# Mutating a minibinder against phosphopantetheine adenylyltransferase

The target was phosphopantetheine adenylyltransferase from Methanosarcina.

Target sequence: MPKVAVGGTFQYFHDGHAKLIEKAFEIAEDGKVHIGLTSDEMLSKSHSVDNYEKRRNWLLQYIKEMGIPDDRYEITKLNDPYGPALEEDFDYIIVSPETYPVALKMNRIREEKGKKLLEIVYVEYVMAEDGIPISSTRIAKGEIDRHGRLKKNIKHCNTKN

Starting minibinder sequence: QSEEEREIEREADRDMDEFIRILQRNRSKLSPEVYRFFMKAFVKGYMKVENAEDIKKFIAFIKALIPLLELYIKLAENSQ

Predicted structure:
Amino acid sequence: MPKVAVGGTFQYFHDGHAKLIEKAFEIAEDGKVHIGLTSDEMLSKSHSVDNYEKRRNWLLQYIKEMGIPDDRYEITKLNDPYGPALEEDFDYIIVSPETYPVALKMNRIREEKGKKLLEIVYVEYVMAEDGIPISSTRIAKGEIDRHGRLKKNIKHCNTKN
Amino acid sequence: QSEEEREIEREADRDMDEFIRILQRNRSKLSPEVYRFFMKAFVKGYMKVENAEDIKKFIAFIKALIPLLELYIKLAENSQ
């Protein structure tokens, strides 16, 4: 069964994060997804980011809404950009444009150590209504919601979140 | 794998690291569209690499992207 790695900060959990997580479970089939969640200590101070537990709770809420059993995944706190996928026997790493360069460097290190390379699965940006990518920065600035809807139009949407 | 191929791979690694470092350190200065353009250019450029000759083309591509990125950063700084 495939062993799949995916990592991120998952701040202001949005449809881009959802697509990444959904791809990870798709690739894993009946196997296990290992989700690396960045620690507070790793984060830059460029904008406000919720603490680890709040980000973890939102991620867990989404996974439970997907109907995924608890034994199909685990969430690990990351204190470095590579996490367990650098050393452990993983088959796949699921990446966004932001994490693609990290995965390339990880495979270079793994090759130097004589480990098999991770198969990199790339997930493209998810676009907001205006054709610009959904990002936590845009949500923090109040430009869009987590589904990429423009804020001045949000009251027309009968959303459950 | 020849020593020349290993040296080309190391050069590509250095150029990739430099490009990504410049892009990410200056993210707040760039519009989301410009940031997306450079990040996608990097990803799509690397995805075309299948052999050692492609690595040489990728190095040339990244070396051309760096001064273009620096120009966009400078223009963004001058327009605040």

All structures and binding changes described here came from computational predictions and were not measured.

## Valine 43 to alanine and tyrosine 46 to histidine

Changing binder valine 43 to alanine and tyrosine 46 to histidine was strongly disfavored by the calculation. On helix 2, Val43 had rested against target Tyr100 and Tyr122, and Tyr46 against target Tyr100 and Leu104. The variant had no reliable bound structure. Lost hydrophobic packing was a plausible cause, but neither mutation could be blamed individually. The starting design remained the baseline.

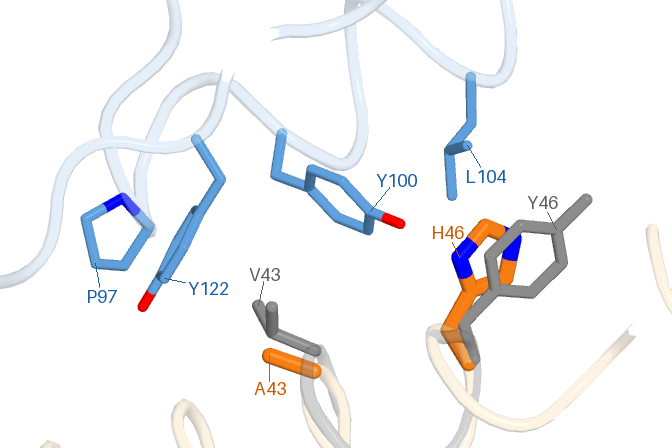
Binder valine 43 to alanine and tyrosine 46 to histidine, overlaid on the baseline pose, with old side chains gray, new ones orange, and target residues including Tyr100, Leu104 and Tyr122 blue. Here and below, any dashes link polar atoms that lie close in one sampled model; some don't hold up in repeat predictions, and the text doesn't count them.

## Proline 32 to aspartate

Mutating binder proline 32 to aspartate sent computed binding sharply down. This helix 2 proline had only grazed target Ile132, yet the variant could not be placed with confidence. So marginal a contact did not explain the loss.

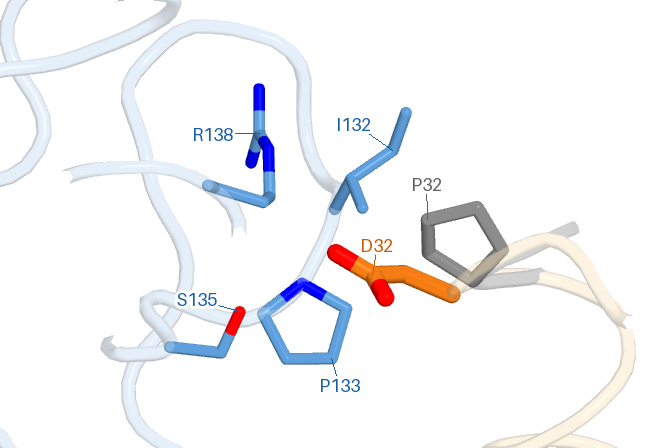
Binder proline 32 to aspartate, overlaid on the baseline pose near target Ile132 and Arg138.

## Glutamate 9 to arginine and valine 43 to methionine

Together, binder glutamate 9 to arginine and valine 43 to methionine were predicted to be highly deleterious. Glu9, on helix 1, had no stable target partner, whereas Val43 sat against target Tyr100 and Tyr122. The longer methionine may have crowded those rings, but no dependable complex emerged, and the charge reversal could also have mattered.

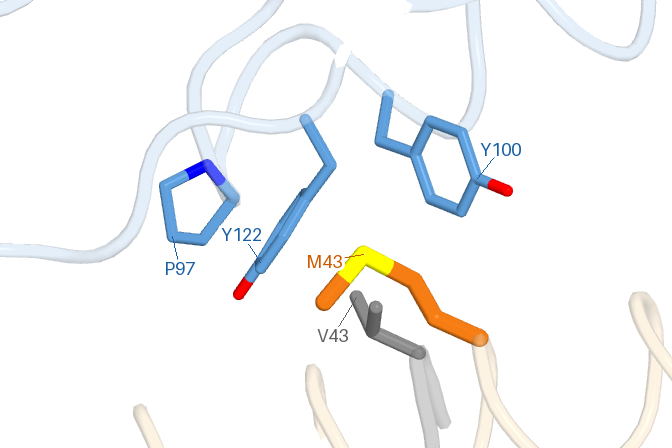
Binder valine 43 to methionine beside target Pro97, Tyr100 and Tyr122.

## Leucine 65 to lysine

With binder leucine 65 changed to lysine, the modelled interaction became much weaker. Leu65, on helix 3, had no persistent target contact, yet the binding mode became uncertain. A charge in place of a hydrophobic side chain may have disturbed the binder's own fold.

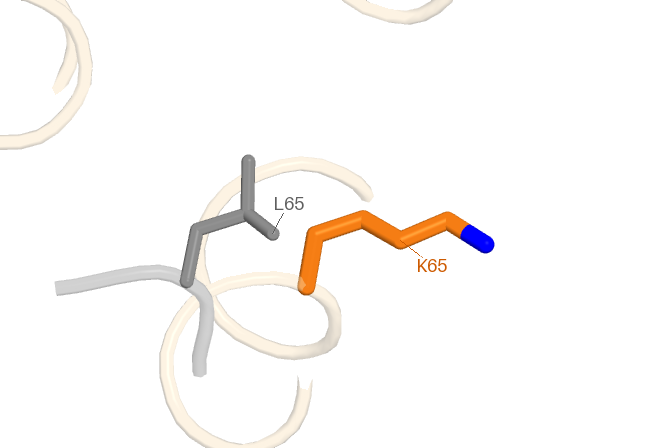
Binder leucine 65 to lysine, with no target residue near enough to show.

## Aspartate 17 to glutamate

The predicted effect of binder aspartate 17 to glutamate was strongly negative. Asp17, on helix 1, had formed a salt bridge with target Lys105. Glutamate kept the charge and added only a methylene group, so geometry may have mattered, although there was no trustworthy complex to confirm this.

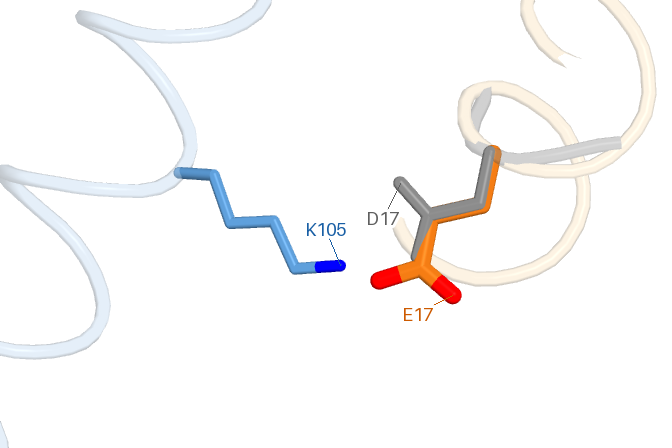
Binder aspartate 17 to glutamate, superimposed on the baseline pose beside target Lys105.

## Arginine 27 to glutamine and valine 43 to glycine

Computed binding fell steeply when binder arginine 27 to glutamine was combined with valine 43 to glycine. The first mutation removed the helix 1 charge that had paired with target Glu98. The second removed the side chain facing target Tyr100 and Tyr122, and glycine also tends to destabilize helices. Either could have accounted for the lack of a convincing bound structure.

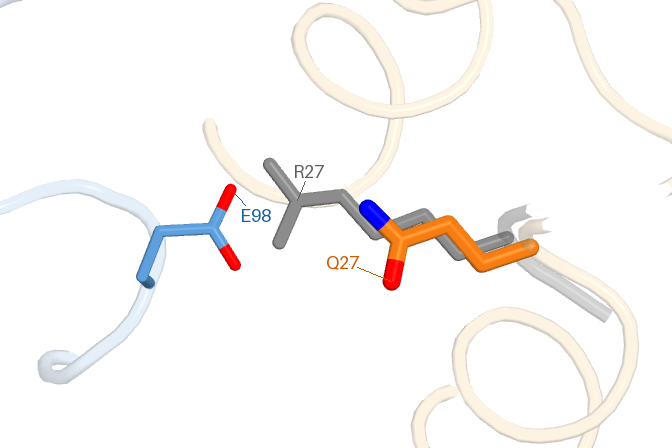
Binder arginine 27 to glutamine, overlaid on the baseline pose beside target Glu98.

## Arginine 27 to histidine

Binder arginine 27 to histidine was heavily disfavored by the calculation. Histidine is shorter and usually neutral, so it probably could not sustain the salt bridge to target Glu98, which may have helped position this particular design. The variant's placement was unresolved, and the starting design was still the baseline.

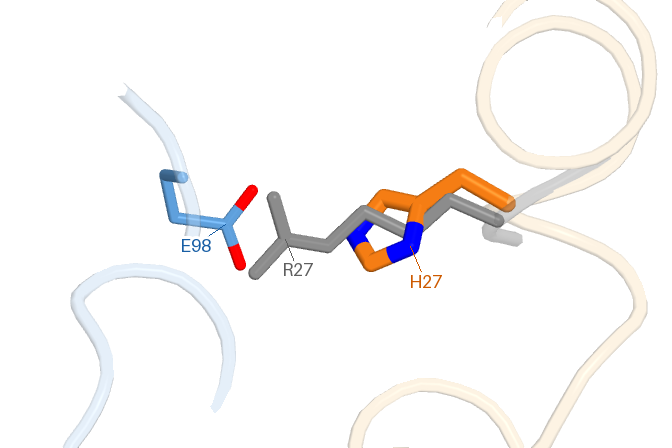
Binder arginine 27 to histidine, superimposed on the baseline pose near target Glu98.

## Arginine 36 to histidine

Binder arginine 36 to histidine was strongly favored by the calculation and became the baseline. Like the arginine, His36 on helix 2 lay against target Tyr125 and Pro133, but its compact ring may have suited those cyclic side chains better than a long, charged chain.

Elsewhere, binder Glu9, Pro32 and Val43 gained contacts with target Arg108, Arg138 and Pro97, respectively. Binder Arg27 lost its salt bridge to target Glu98, so that pairing appeared dispensable in this background.

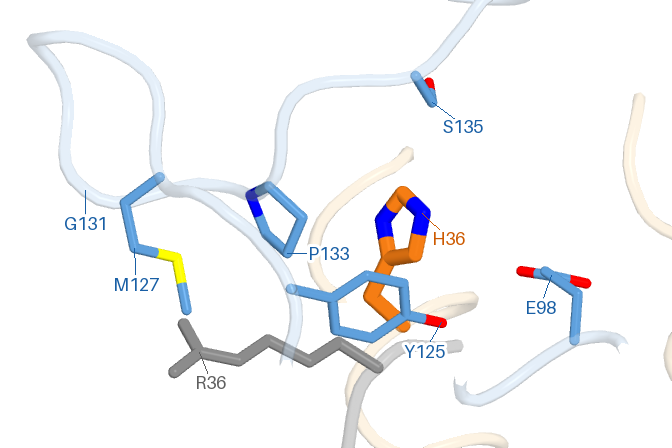
Binder arginine 36 to histidine among target Tyr125, Met127 and Pro133.

## Proline 32 to aspartate alongside His36

On the new baseline, binder proline 32 to aspartate was predicted to be deleterious and was dropped. Asp32 kept proline's contact with target Arg138 and added a salt bridge to it, but also came close to target Glu143. Repulsion between the acids, or the loss of proline's rigidity, may have outweighed the bridge. Lost rigidity would also fit the earlier result here.

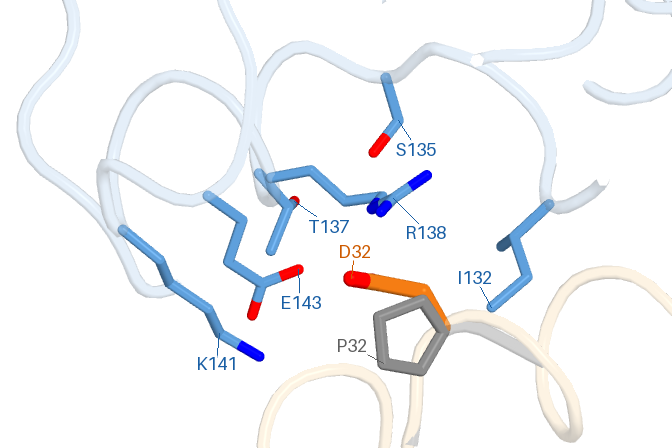
Binder proline 32 to aspartate near target Arg138, Lys141 and Glu143.

## Methionine 39 to lysine

Changing binder methionine 39 to lysine greatly weakened the modelled interaction. Met39, on helix 2, had nestled against target Pro97 and Glu98. Despite the nearby acid, lysine yielded no reliable complex, suggesting that nonpolar packing mattered more here than a possible charge pair.

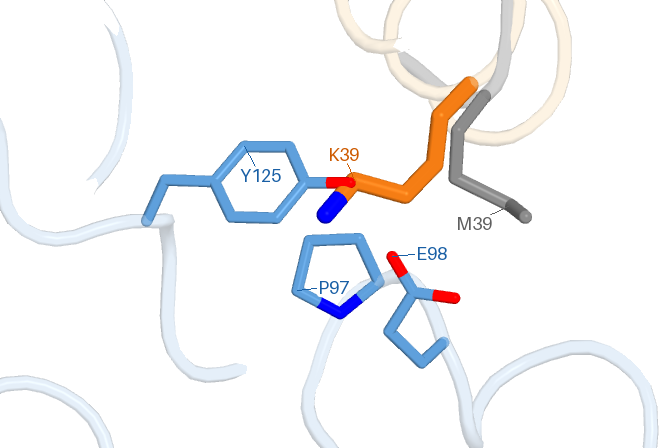
Binder methionine 39 to lysine, overlaid on the baseline pose near target Pro97, Glu98 and Tyr125.

## Alanine 12 to aspartate and aspartate 13 to tryptophan

Binder alanine 12 to aspartate with aspartate 13 to tryptophan was predicted to be neutral and was not kept. On helix 1, position 12 had no lasting target contact before or after. Trp13 exchanged a salt bridge with target Arg108 for packing against that residue and target Leu104. Binder Arg27 regained its bridge to target Glu98, and binder Lys40 met target Tyr125. The gains and losses apparently cancelled.

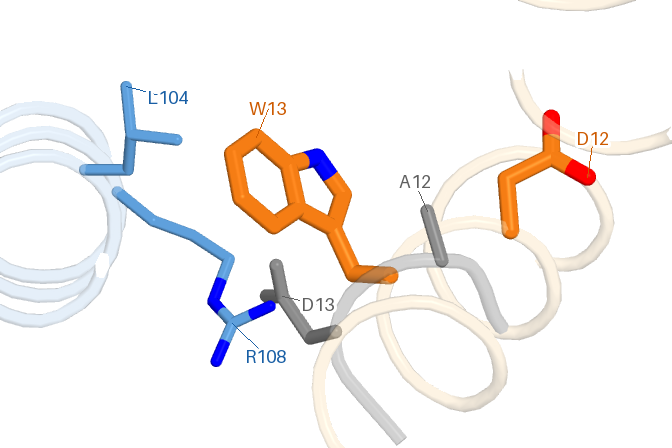
Binder alanine 12 to aspartate and aspartate 13 to tryptophan, with target Leu104 and Arg108.

## Aspartate 13 to asparagine

Computed binding went up with binder aspartate 13 to asparagine, which joined His36 in the baseline. The neutral amide gave up the salt bridge to target Arg108 but still lay against it. Binder Asp17 switched its bridge from target Lys105 to Arg108, while binder Glu9 lost its contacts with that arginine. One well-placed acid may have served Arg108 better than several competing ones.

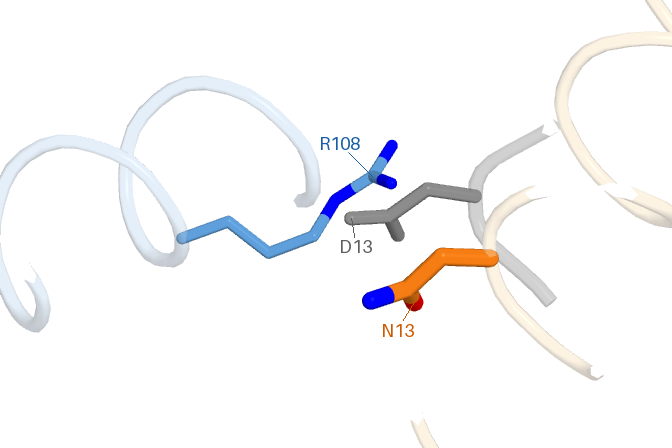
Binder aspartate 13 to asparagine beside target Arg108.

## Methionine 39 to isoleucine and methionine 47 to leucine

The predicted effect of binder methionine 39 to isoleucine plus methionine 47 to leucine was negative, so both helix 2 methionines stayed. Ile39 retained target Pro97 and added Pro101 and Tyr125, while Leu47 retained target Tyr122 and added Tyr100. Binder Pro32 also reached target Thr137. These added contacts did not explain the decline, though branched side chains might have fitted less comfortably than flexible methionines.

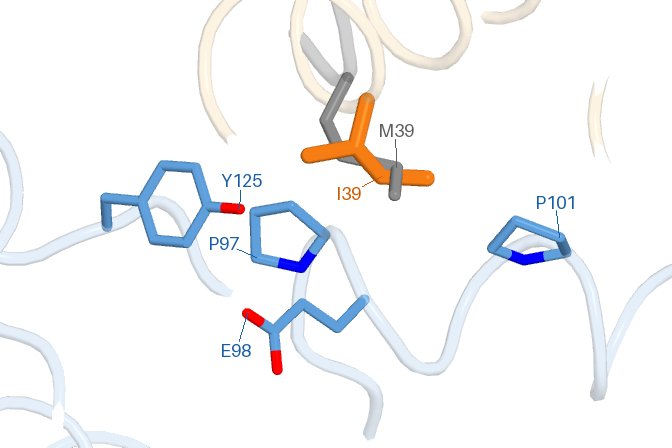
Binder methionine 39 to isoleucine among target Pro97, Glu98, Pro101 and Tyr125.

## Glutamate 33 to valine and methionine 39 to lysine

Pairing binder glutamate 33 to valine with methionine 39 to lysine drove computed binding far down. Glu33, on helix 2, had touched target Ile132, and Met39 target Pro97. The variant could not be positioned reliably. Lys39 alone had done the same earlier, making it the likely cause and leaving the valine's effect unknown.

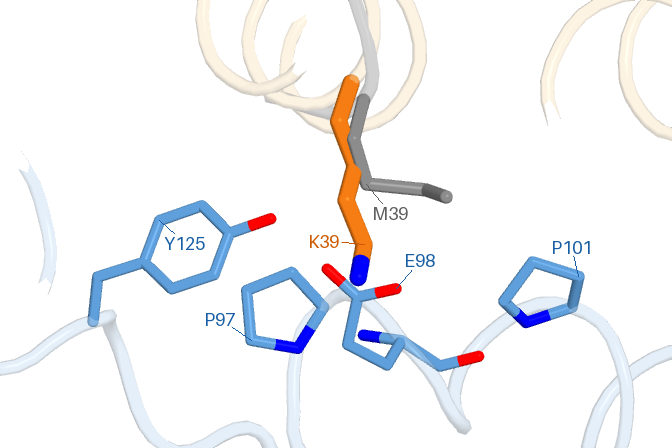
Binder methionine 39 to lysine, superimposed on the baseline pose near target Pro97, Glu98 and Pro101.

## Serine 28 to glutamate

Binder serine 28 to glutamate left the modelled interaction essentially unchanged and was not adopted. Ser28, on helix 1, had no regular partner, while the longer glutamate reached target His47. That extra contact seemed to contribute little.

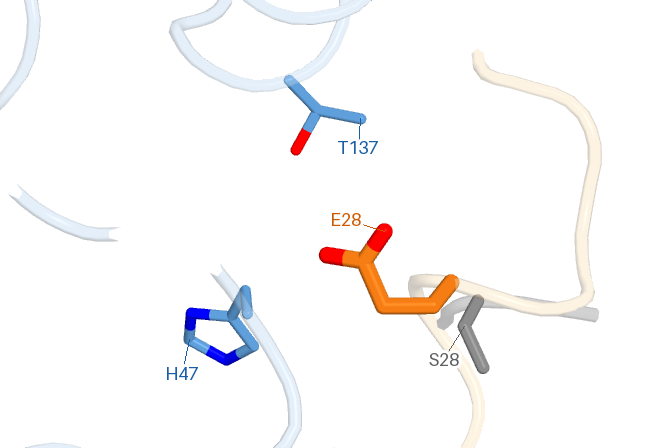
Binder serine 28 to glutamate near target His47 and Thr137.

## Glutamine 24 to tyrosine and tyrosine 46 to histidine

Binder glutamine 24 to tyrosine with tyrosine 46 to histidine was predicted to be beneficial, and both entered the baseline. On helix 1, Gln24 had brushed target Glu98, whereas Tyr24 made no consistent contact. His46 preserved the packing against target Tyr100 and Leu104 and added a hydrogen bond to Tyr100. Binder Met39 and Met47 gained contacts with target Glu98 and Tyr100, respectively.

Histidine's ability to both pack and hydrogen bond offered an explanation, but neither mutation was tested alone. The result also cast suspicion on Ala43 in the first variant, although the backgrounds differed.

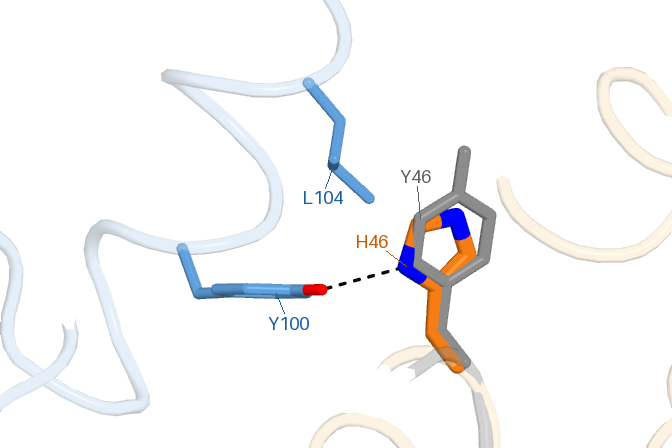
Binder tyrosine 46 to histidine beside target Tyr100 and Leu104.

## Lysine 40 to arginine

Computed binding held about level with binder lysine 40 to arginine, so lysine stayed. Both side chains formed a salt bridge from helix 2 to target Glu124, and arginine also leaned on target Tyr125. The shared positive charge probably mattered more than the added packing.

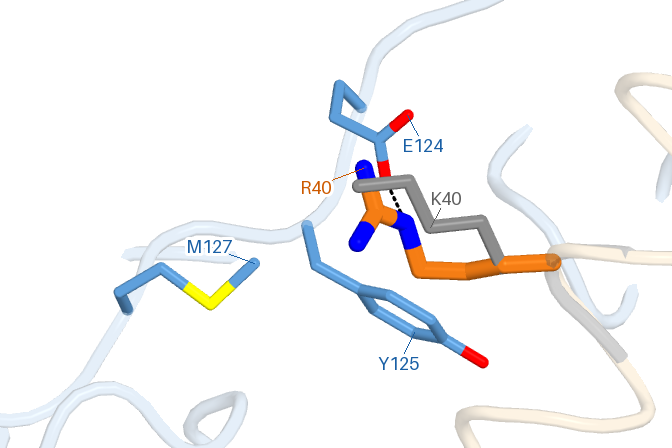
Binder lysine 40 to arginine near target Glu124, Tyr125 and Met127.

## The final design and what this target wants

The best design carried aspartate 13 to asparagine, glutamine 24 to tyrosine, arginine 36 to histidine and tyrosine 46 to histidine. Its predicted binding was far stronger than at the start, and its interface was modelled with confidence.

Final sequence: QSEEEREIEREANRDMDEFIRILYRNRSKLSPEVYHFFMKAFVKGHMKVENAEDIKKFIAFIKALIPLLELYIKLAENSQ

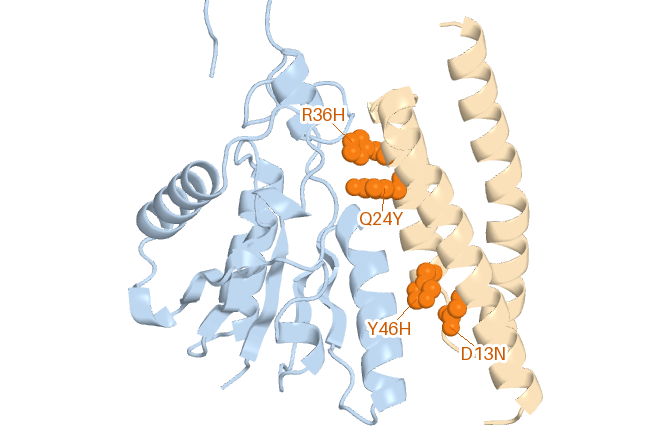
The whole final complex, with the target pale blue, the binder pale orange and side chains that differ from the start as orange spheres.

The predictions favored an interface carried mainly by binder helix 2. Its hydrophobic Met39, Phe42, Val43 and Met47 covered the target patch of Pro97, Tyr100, Pro101, Leu104 and Tyr122. Compact, hydrogen-bonding rings suited the flanks: in the final model, binder His36 bonded to target Tyr125 and binder His46 to target Tyr100, although His46 was favored only in the company of Tyr24.

Around this core, the favored design placed positive side chains at binder positions 40 and 44 against target Glu124, and a neutral amide at 13 with a short acid at 17 against target Arg108. Binder Ile20, Pro32 and Glu33 added packing against target Pro101, Arg138 and Ile132, respectively.

The calculations argued against lysine at binder positions 39 or 65, aspartate at 32 and, in the starting background, glutamate at 17 or histidine at 27. Every variant that replaced binder Val43 was strongly disfavored, though each carried a second mutation. Extra contacts alone did not reliably raise computed binding.